# Mutations in a minibinder against phosphoribosyl-AMP cyclohydrolase

The target is phosphoribosyl-AMP cyclohydrolase from Candidatus Altarchaeales.

Target sequence: MDNFDLYTVISQDYKTNEILMVAYANDEAVIKTFETGKVHYFSTSRKQLWLKGETSGHFQYVKEMDIDCDGDTILYKIEQKGAACHTGNRSCFFRRIEK

Starting minibinder: SREERLARRFAMYVLLLLAREVKFGMSSREIRRILAEIERRADDADEILRFLSRRFRISEEFRRRFREKTEEYQRARQ

Predicted structure:
Amino acid sequence: MDNFDLYTVISQDYKTNEILMVAYANDEAVIKTFETGKVHYFSTSRKQLWLKGETSGHFQYVKEMDIDCDGDTILYKIEQKGAACHTGNRSCFFRRIEK
Amino acid sequence: SREERLARRFAMYVLLLLAREVKFGMSSREIRRILAEIERRADDADEILRFLSRRFRISEEFRRRFREKTEEYQRARQ
Repeated sequence: MDNFDLYTVISQDYKTNEILMVAYANDEAVIKTFETGKVHYFSTSRKQLWLKGETSGHFQYVKEMDIDCDGDTILYKIEQKGAACHTGNRSCFFRRIEK
Repeated sequence: SREERLARRFAMYVLLLLAREVKFGMSSREIRRILAEIERRADDADEILRFLSRRFRISEEFRRRFREKTEEYQRARQ
């Protein structure tokens, strides 16, 4: 990743290993996630911290935190309350690209 | 700078390793202080472990992963 100010974050269901969503985090979002045990992201469009589930109640509770070899992608293994996707789907990866 | 970014990323990695050893609930202010202390000691792995051992119970698994990452960080700085 060419931008070290942001992490790419992958959230994965800690029981099923389902990949739920991909988003971004700055250092503050990671710190708040560590502090609260609830995943925070950084919204690049709104330029602000984002507590996942704050409005919907669909919080993501952290069970494990991993980081990739380059230190630019974080994997959160989480307990996902409700749907991860704003569409109502549990995973944001619900559409298949066909040949 | 590249050196500062590498040290910050290393410190963040160490913090994430600590998440397996500690319960959530430390304040953001204290977490930032821990990050700063790790970052300041980034070139001295033994000093980092001494600092962390005073504040946390450090498992053998943490020590193993920490040493591996320290070697990787040092190579990246070359």

All structures here are predictions, and each effect comes from comparing computed interfaces, not from measurement.

## Step 1: L15F

Leu15, in the binder's first helix, rests against target Phe34 and becomes phenylalanine. Predicted binding is stronger than for the starting design, and this variant becomes the current lead. Phe15 keeps the same partner, probably offering it a broader, aromatic surface. Binder Arg9 and Gly25 gain hydrogen bonds to the backbone of target Gly71 and Phe34, respectively, while some packing on target Met65 and Glu35 is lost.

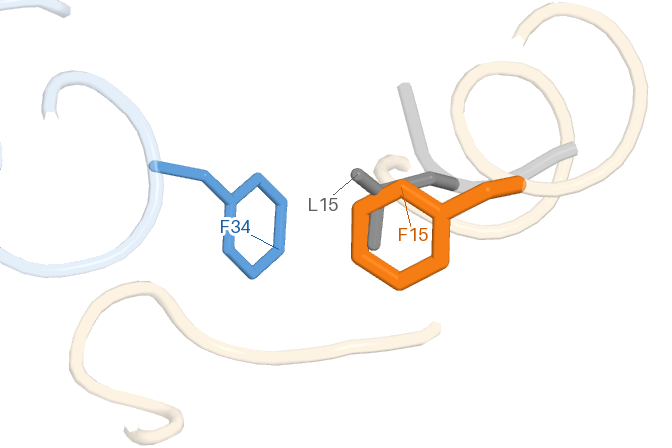
L15F beside target Phe34, with the old side chain in gray, the new one in orange and the target in blue. Throughout, dashed lines are the polar contacts of just the one model drawn; the text goes by what most predictions agree on, which may be fewer bonds.

## Step 2: F24W

Tryptophan replaces Phe24, a binder loop residue lying against target Phe34, Val62 and Met65. The variant is predicted to bind better and takes over as the current lead. Trp24 holds these contacts and also reaches target Gly37, while binder Leu16 now meets target Phe34. The larger ring likely covers this mostly nonpolar patch more fully.

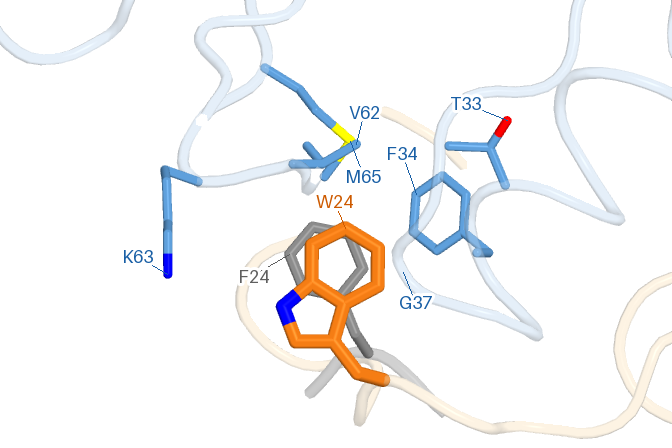
F24W with target Thr33, Phe34, Gly37, Val62, Lys63 and Met65.

## Step 3: R32Y

Arg32, in the binder's second helix, only grazes target Glu28 and Ile31 and is changed to tyrosine. The predicted effect is strongly negative, so the current lead stays. Tyr32 finds no stable partner, and the binder docks differently. Losing a positive charge near target Glu28 may matter, though such light contacts hardly explain so large an effect.

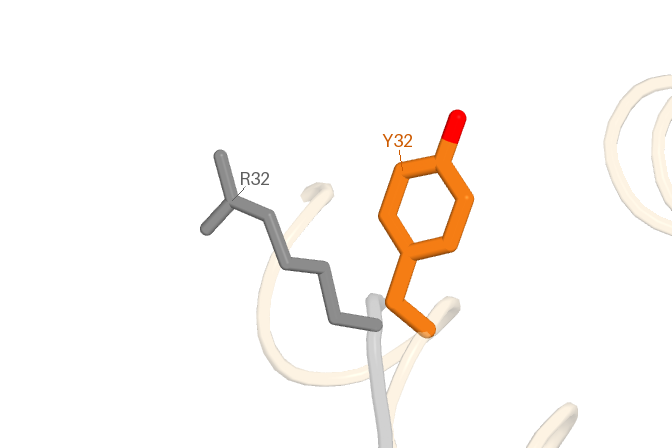
R32Y with the binders superimposed and no target residue near enough to draw.

## Step 4: W24R

Binder Trp24, which covers target Phe34, Gly37, Val62 and Met65, becomes arginine. Predicted binding is much weaker, and tryptophan is retained. Arg24 makes no lasting contact, and nearby binder Val22 and Gly25 lose their hold on target Phe34, although binder Leu16 picks up target Ile74. A flexible, charged side chain appears to be a poor substitute for a flat ring on this nonpolar surface.

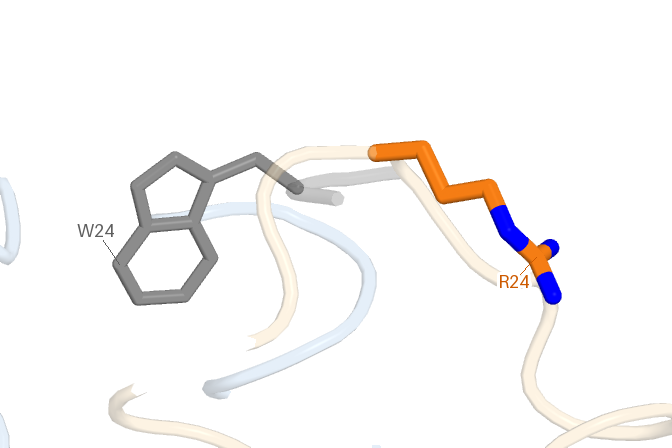
W24R in overlaid binders, with no target residue within drawing range.

## Step 5: S28E

Ser28, in the binder's second helix, hydrogen-bonds to target Glu35 through both backbone and side chain. With glutamate in its place, the design is predicted to bind worse and is set aside. The new residue keeps the backbone bond, touches target Ile31 and forms a salt bridge with target Lys32. However, it trades the hydroxyl's bond to Glu35 for a like charge beside it, which probably outweighs those gains.

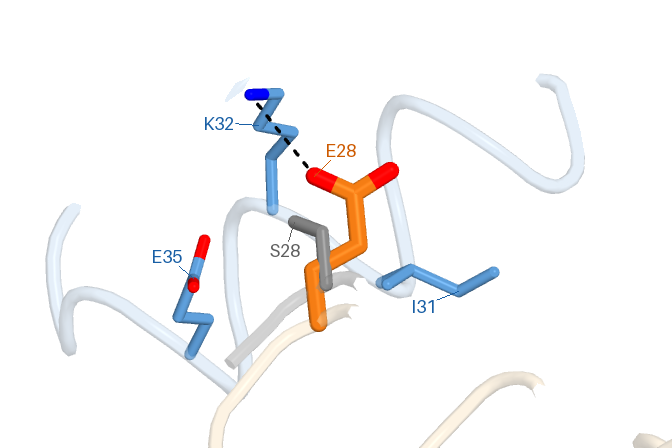
S28E next to target Ile31, Lys32 and Glu35.

## Step 6: R9M

Methionine replaces Arg9 of the binder's first helix, which here bonds to the backbone of target Phe4 and lies against target Tyr7 and Asp72. Predicted binding is far weaker, and the mutation is dropped. Met9 merely brushes Tyr7. Methionine is long but has neither a charge nor side-chain hydrogen-bond donors, so arginine's polar tip seems to be what this site needs.

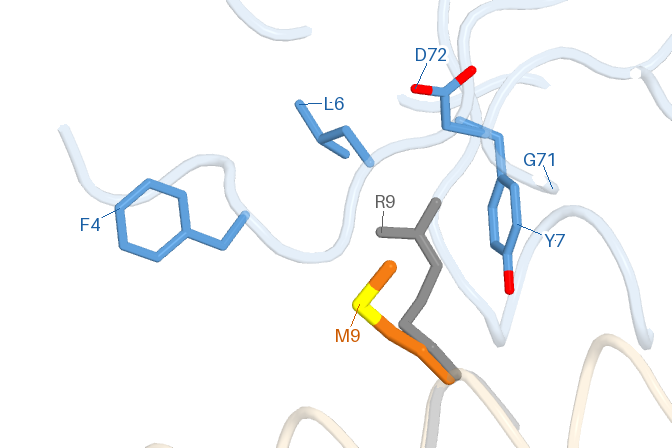
R9M among target Phe4, Leu6, Tyr7, Gly71 and Asp72.

## Step 7: E21Q

Glu21, in the binder's first helix, has no consistent contact with the target and becomes glutamine. The predicted effect is positive, making L15F+E21Q+F24W the current lead. Gln21 has no partner either, so contacts do not explain the gain. One possibility is that removing a negative charge eases long-range repulsion from this acidic target.

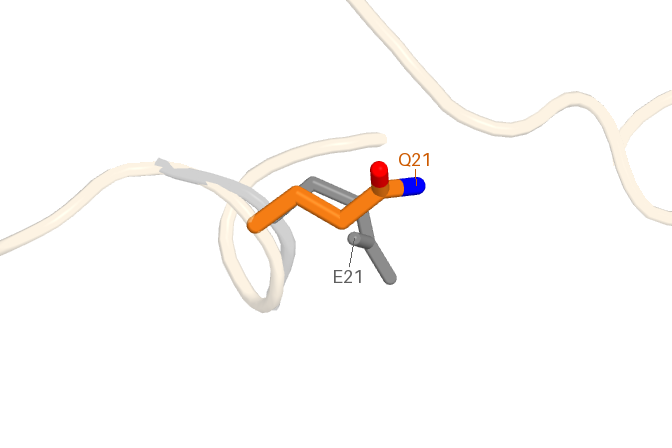
E21Q, with no target residue close enough to show.

## Step 8: S28K

Binder Ser28, hydrogen-bonded to target Glu35, is changed to lysine. This variant is predicted to bind much worse than the current lead and is not kept. Lys28 retains the backbone bond, lies along Glu35 and pairs with target Glu28, but it also comes close to the positive target Lys32. Both charges tried here gain a salt bridge yet meet a like charge and lose the hydroxyl bond, suggesting that a small, neutral donor fits better.

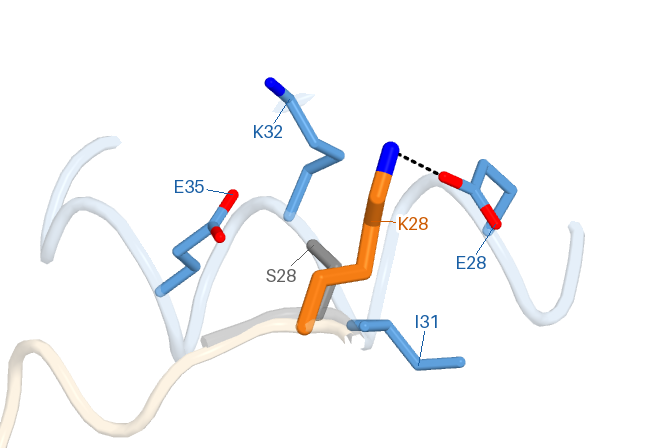
S28K with target Glu28, Ile31, Lys32 and Glu35.

## Step 9: R5E

Arg5, early in the binder's first helix, forms a salt bridge with target Asp2 and becomes glutamate. The predicted effect is large and negative, so arginine stays. Glu5 makes no steady contact. Reversing the charge removes the bridge and probably adds repulsion from the target's acidic N-terminal stretch.

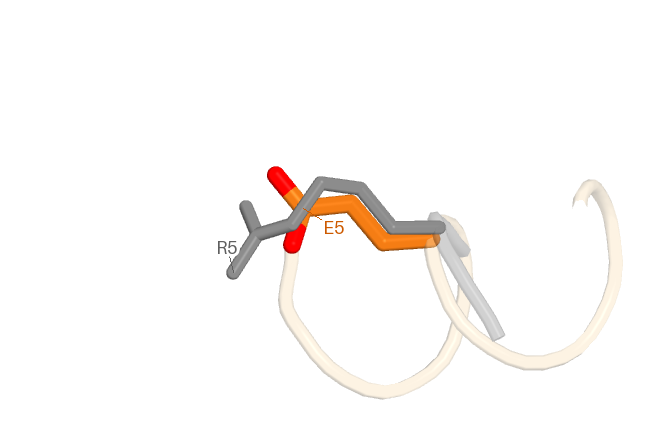
R5E with the binders overlaid and no target residue near enough to appear.

## Step 10: L16A

Alanine replaces Leu16, which touches target Phe34 from the binder's first helix. Predicted binding becomes much weaker, leaving the current lead unchanged. Ala16 contacts target Ile67 instead, and binder Trp24 loses target Met65. The short side chain likely leaves the hydrophobic center of the interface underfilled.

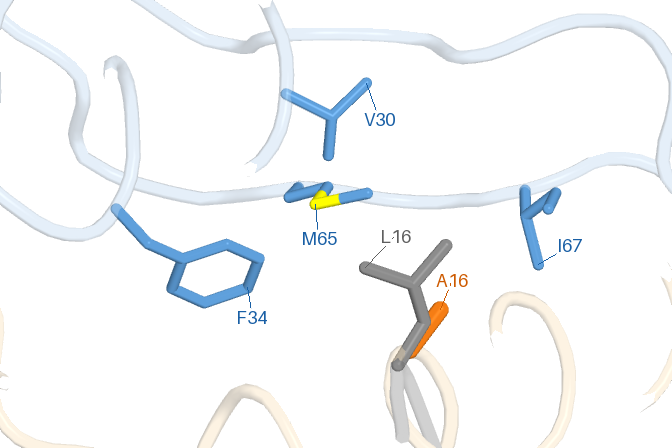
L16A with target Val30, Phe34, Met65 and Ile67.

## Step 11: F15V

Binder Phe15, set against target Phe34, becomes valine. The design is predicted to bind far worse, and phenylalanine remains. Val15 still touches Phe34 and new packing appears elsewhere, but binder Trp24 loses target Gly37. With leucine also behind phenylalanine, the area covered probably matters here, and valine's β-branching may also strain the helix.

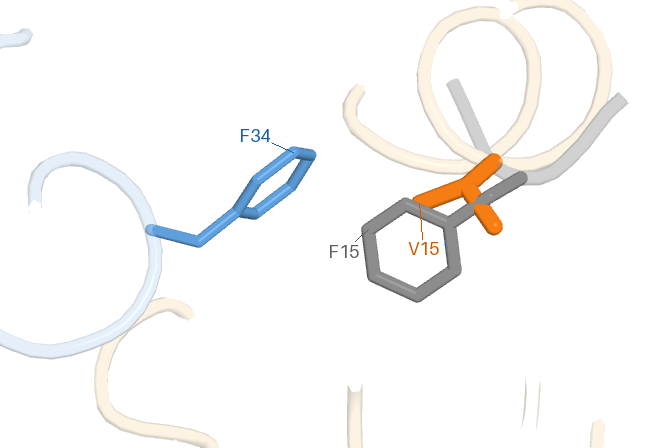
F15V beside target Phe34.

## Step 12: S27H

Ser27, in the loop before the binder's second helix, lightly touches target Glu35 and is changed to histidine. Predicted binding is about the same, and the current lead keeps serine. His27 likewise only skims Glu35, while binder Arg5 gains a salt bridge with target Asp5. The position seems peripheral enough to accept a larger side chain.

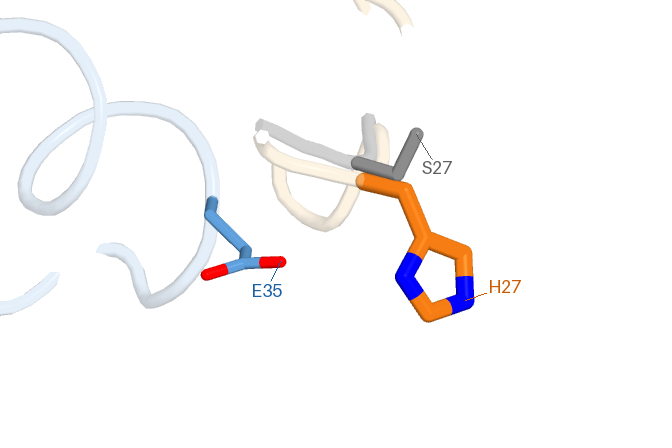
S27H near target Glu35.

## Step 13: I31L

Ile31 of the binder's second helix, which contacts the target's own Ile31, becomes leucine. The predicted effect is negative, and the mutation is not carried forward. Leu31 keeps that contact and adds target Phe34, so the contacts alone do not account for the loss. Isoleucine's shape may simply fit the space better.

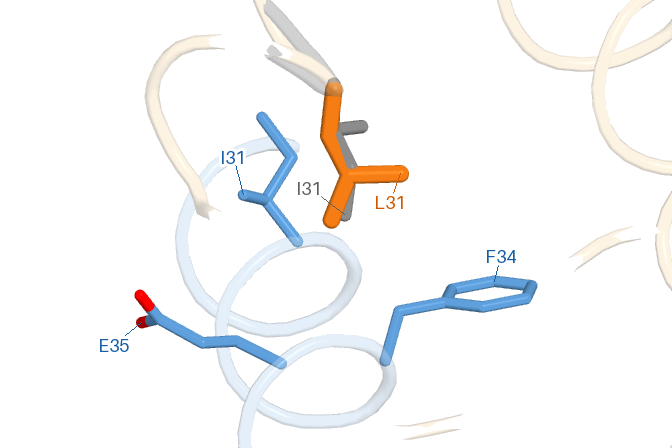
Binder I31L with target Ile31, Phe34 and Glu35.

## Step 14: A19M

Methionine replaces Ala19, which sits against target Phe34 late in the binder's first helix. Predicted binding is far weaker, so alanine is kept. Met19 touches the same residue, and the contacts reveal no clear cause. A long side chain may crowd a spot where several binder residues already converge.

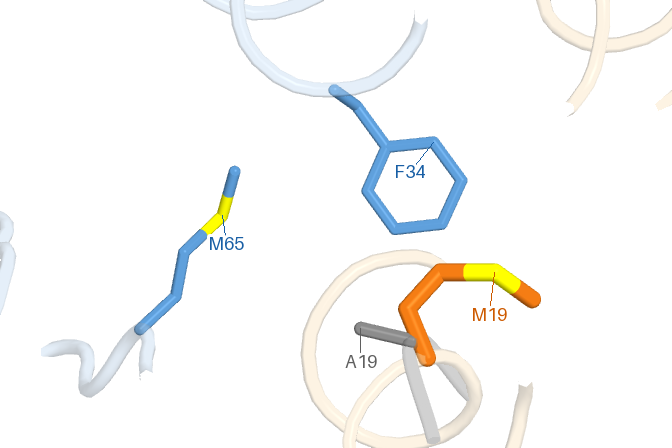
A19M beside target Phe34 and Met65.

## Step 15: I31K

Binder Ile31, resting on target Ile31, is changed to lysine. The variant is predicted to bind much worse, and the current lead stands. No reliable bound arrangement emerges, so the lysine's contacts cannot be described. A plausible cause is the cost of burying a charge against a nonpolar face of the target helix.

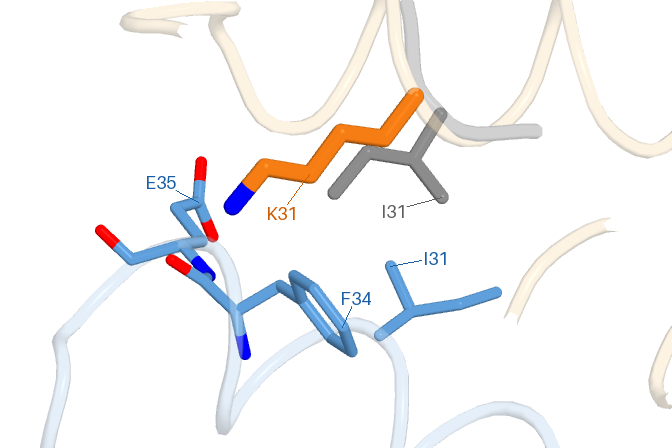
Binder I31K overlaid on the current lead's pose, with target Ile31, Phe34 and Glu35.

## Step 16: R8S

Arg8, in the binder's first helix, makes a salt bridge with target Asp5 and becomes serine. The predicted effect is sharply negative, and arginine is retained. Ser8 has only a glancing contact with target Phe34, and binder Arg9 loses a hydrogen bond to the backbone of target Leu6. Without arginine's reach and charge, this end of the helix is probably less well anchored.

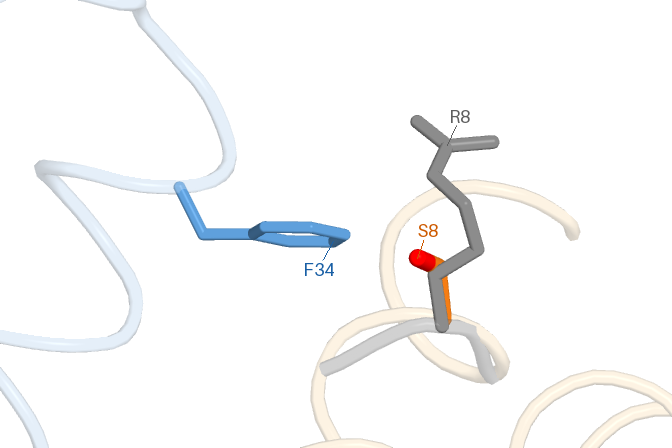
R8S in superimposed binders, with target Phe34.

## Step 17: L16K

Lysine replaces binder Leu16, a neighbor of target Phe34. Predicted binding is much weaker, and the variant is discarded. Lys16 lies against target Met65 and Ile67, whose side chains cannot offset its charge, and binder Arg9, Met12 and Trp24 lose contacts with target Leu6, Tyr7 and Gly37, respectively. Together with L16A, this suggests that the position needs both bulk and nonpolar character.

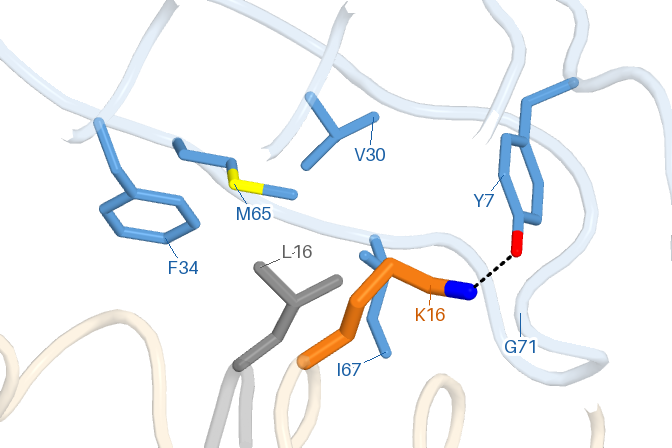
L16K among target Tyr7, Val30, Phe34, Met65, Ile67 and Gly71.

## Step 18: W24R

Binder Trp24, spanning target Phe34, Gly37, Val62 and Met65, becomes arginine, this time with Gln21 present in the binder. The design is predicted to bind far worse, so the current lead is kept. As in step 4, Arg24 has no stable partner and binder Gly25 loses its backbone bond to target Phe34. The ring likely both covers the patch and helps hold the loop in place.

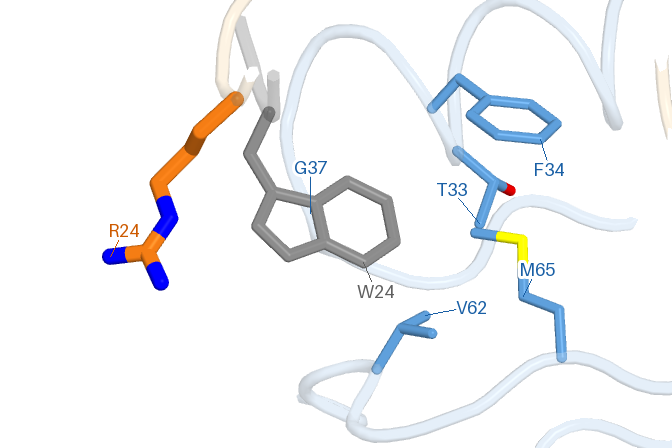
W24R with target Thr33, Phe34, Gly37, Val62 and Met65.

## The resulting design: L15F+E21Q+F24W

The best design overall carries L15F+E21Q+F24W. It is predicted to bind far better than the starting minibinder, and its interface is modelled with confidence.

Final sequence: SREERLARRFAMYVFLLLARQVKWGMSSREIRRILAEIERRADDADEILRFLSRRFRISEEFRRRFREKTEEYQRARQ

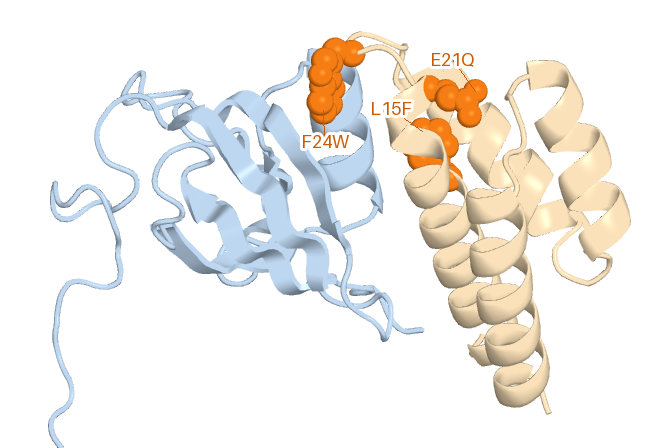
The whole final complex, with the target pale blue, the binder pale orange and the side chains changed by L15F+E21Q+F24W as orange spheres.

## What this target wants from a binder

The predictions favor a hydrophobic cluster around target Phe34, built from binder Phe15, Leu16, Ala19, Val22 and Trp24. Large aromatics do best at binder positions 15 and 24, with the latter extending to target Gly37, Val62 and Met65. Position 16 favors nonpolar bulk, while 19 does better small. Nearby, binder position 31 prefers isoleucine to leucine or lysine against target Ile31. Binder Met12, Tyr13 and Leu35 add further packing but, like Val22, are untested.

Around this core, the models favor arginine at binder positions 5, 8 and 9, facing target Asp2, Asp5 and the backbone near Leu6. They also favor serine at binder position 28, which joins the backbone of binder Gly25 in bonding to target Glu35, and arginine at 32, which pairs with target Glu28 in the final model. Away from direct contact, glutamine beats glutamate at binder position 21, and 27 tolerates histidine.

The predictions argue against putting charges at binder positions 16, 24, 28 or 31, shrinking 15 or 16, enlarging 19, or giving up the interface arginines. Even a new salt bridge can accompany weaker predicted binding when it comes with a lost hydrogen bond and a like charge nearby.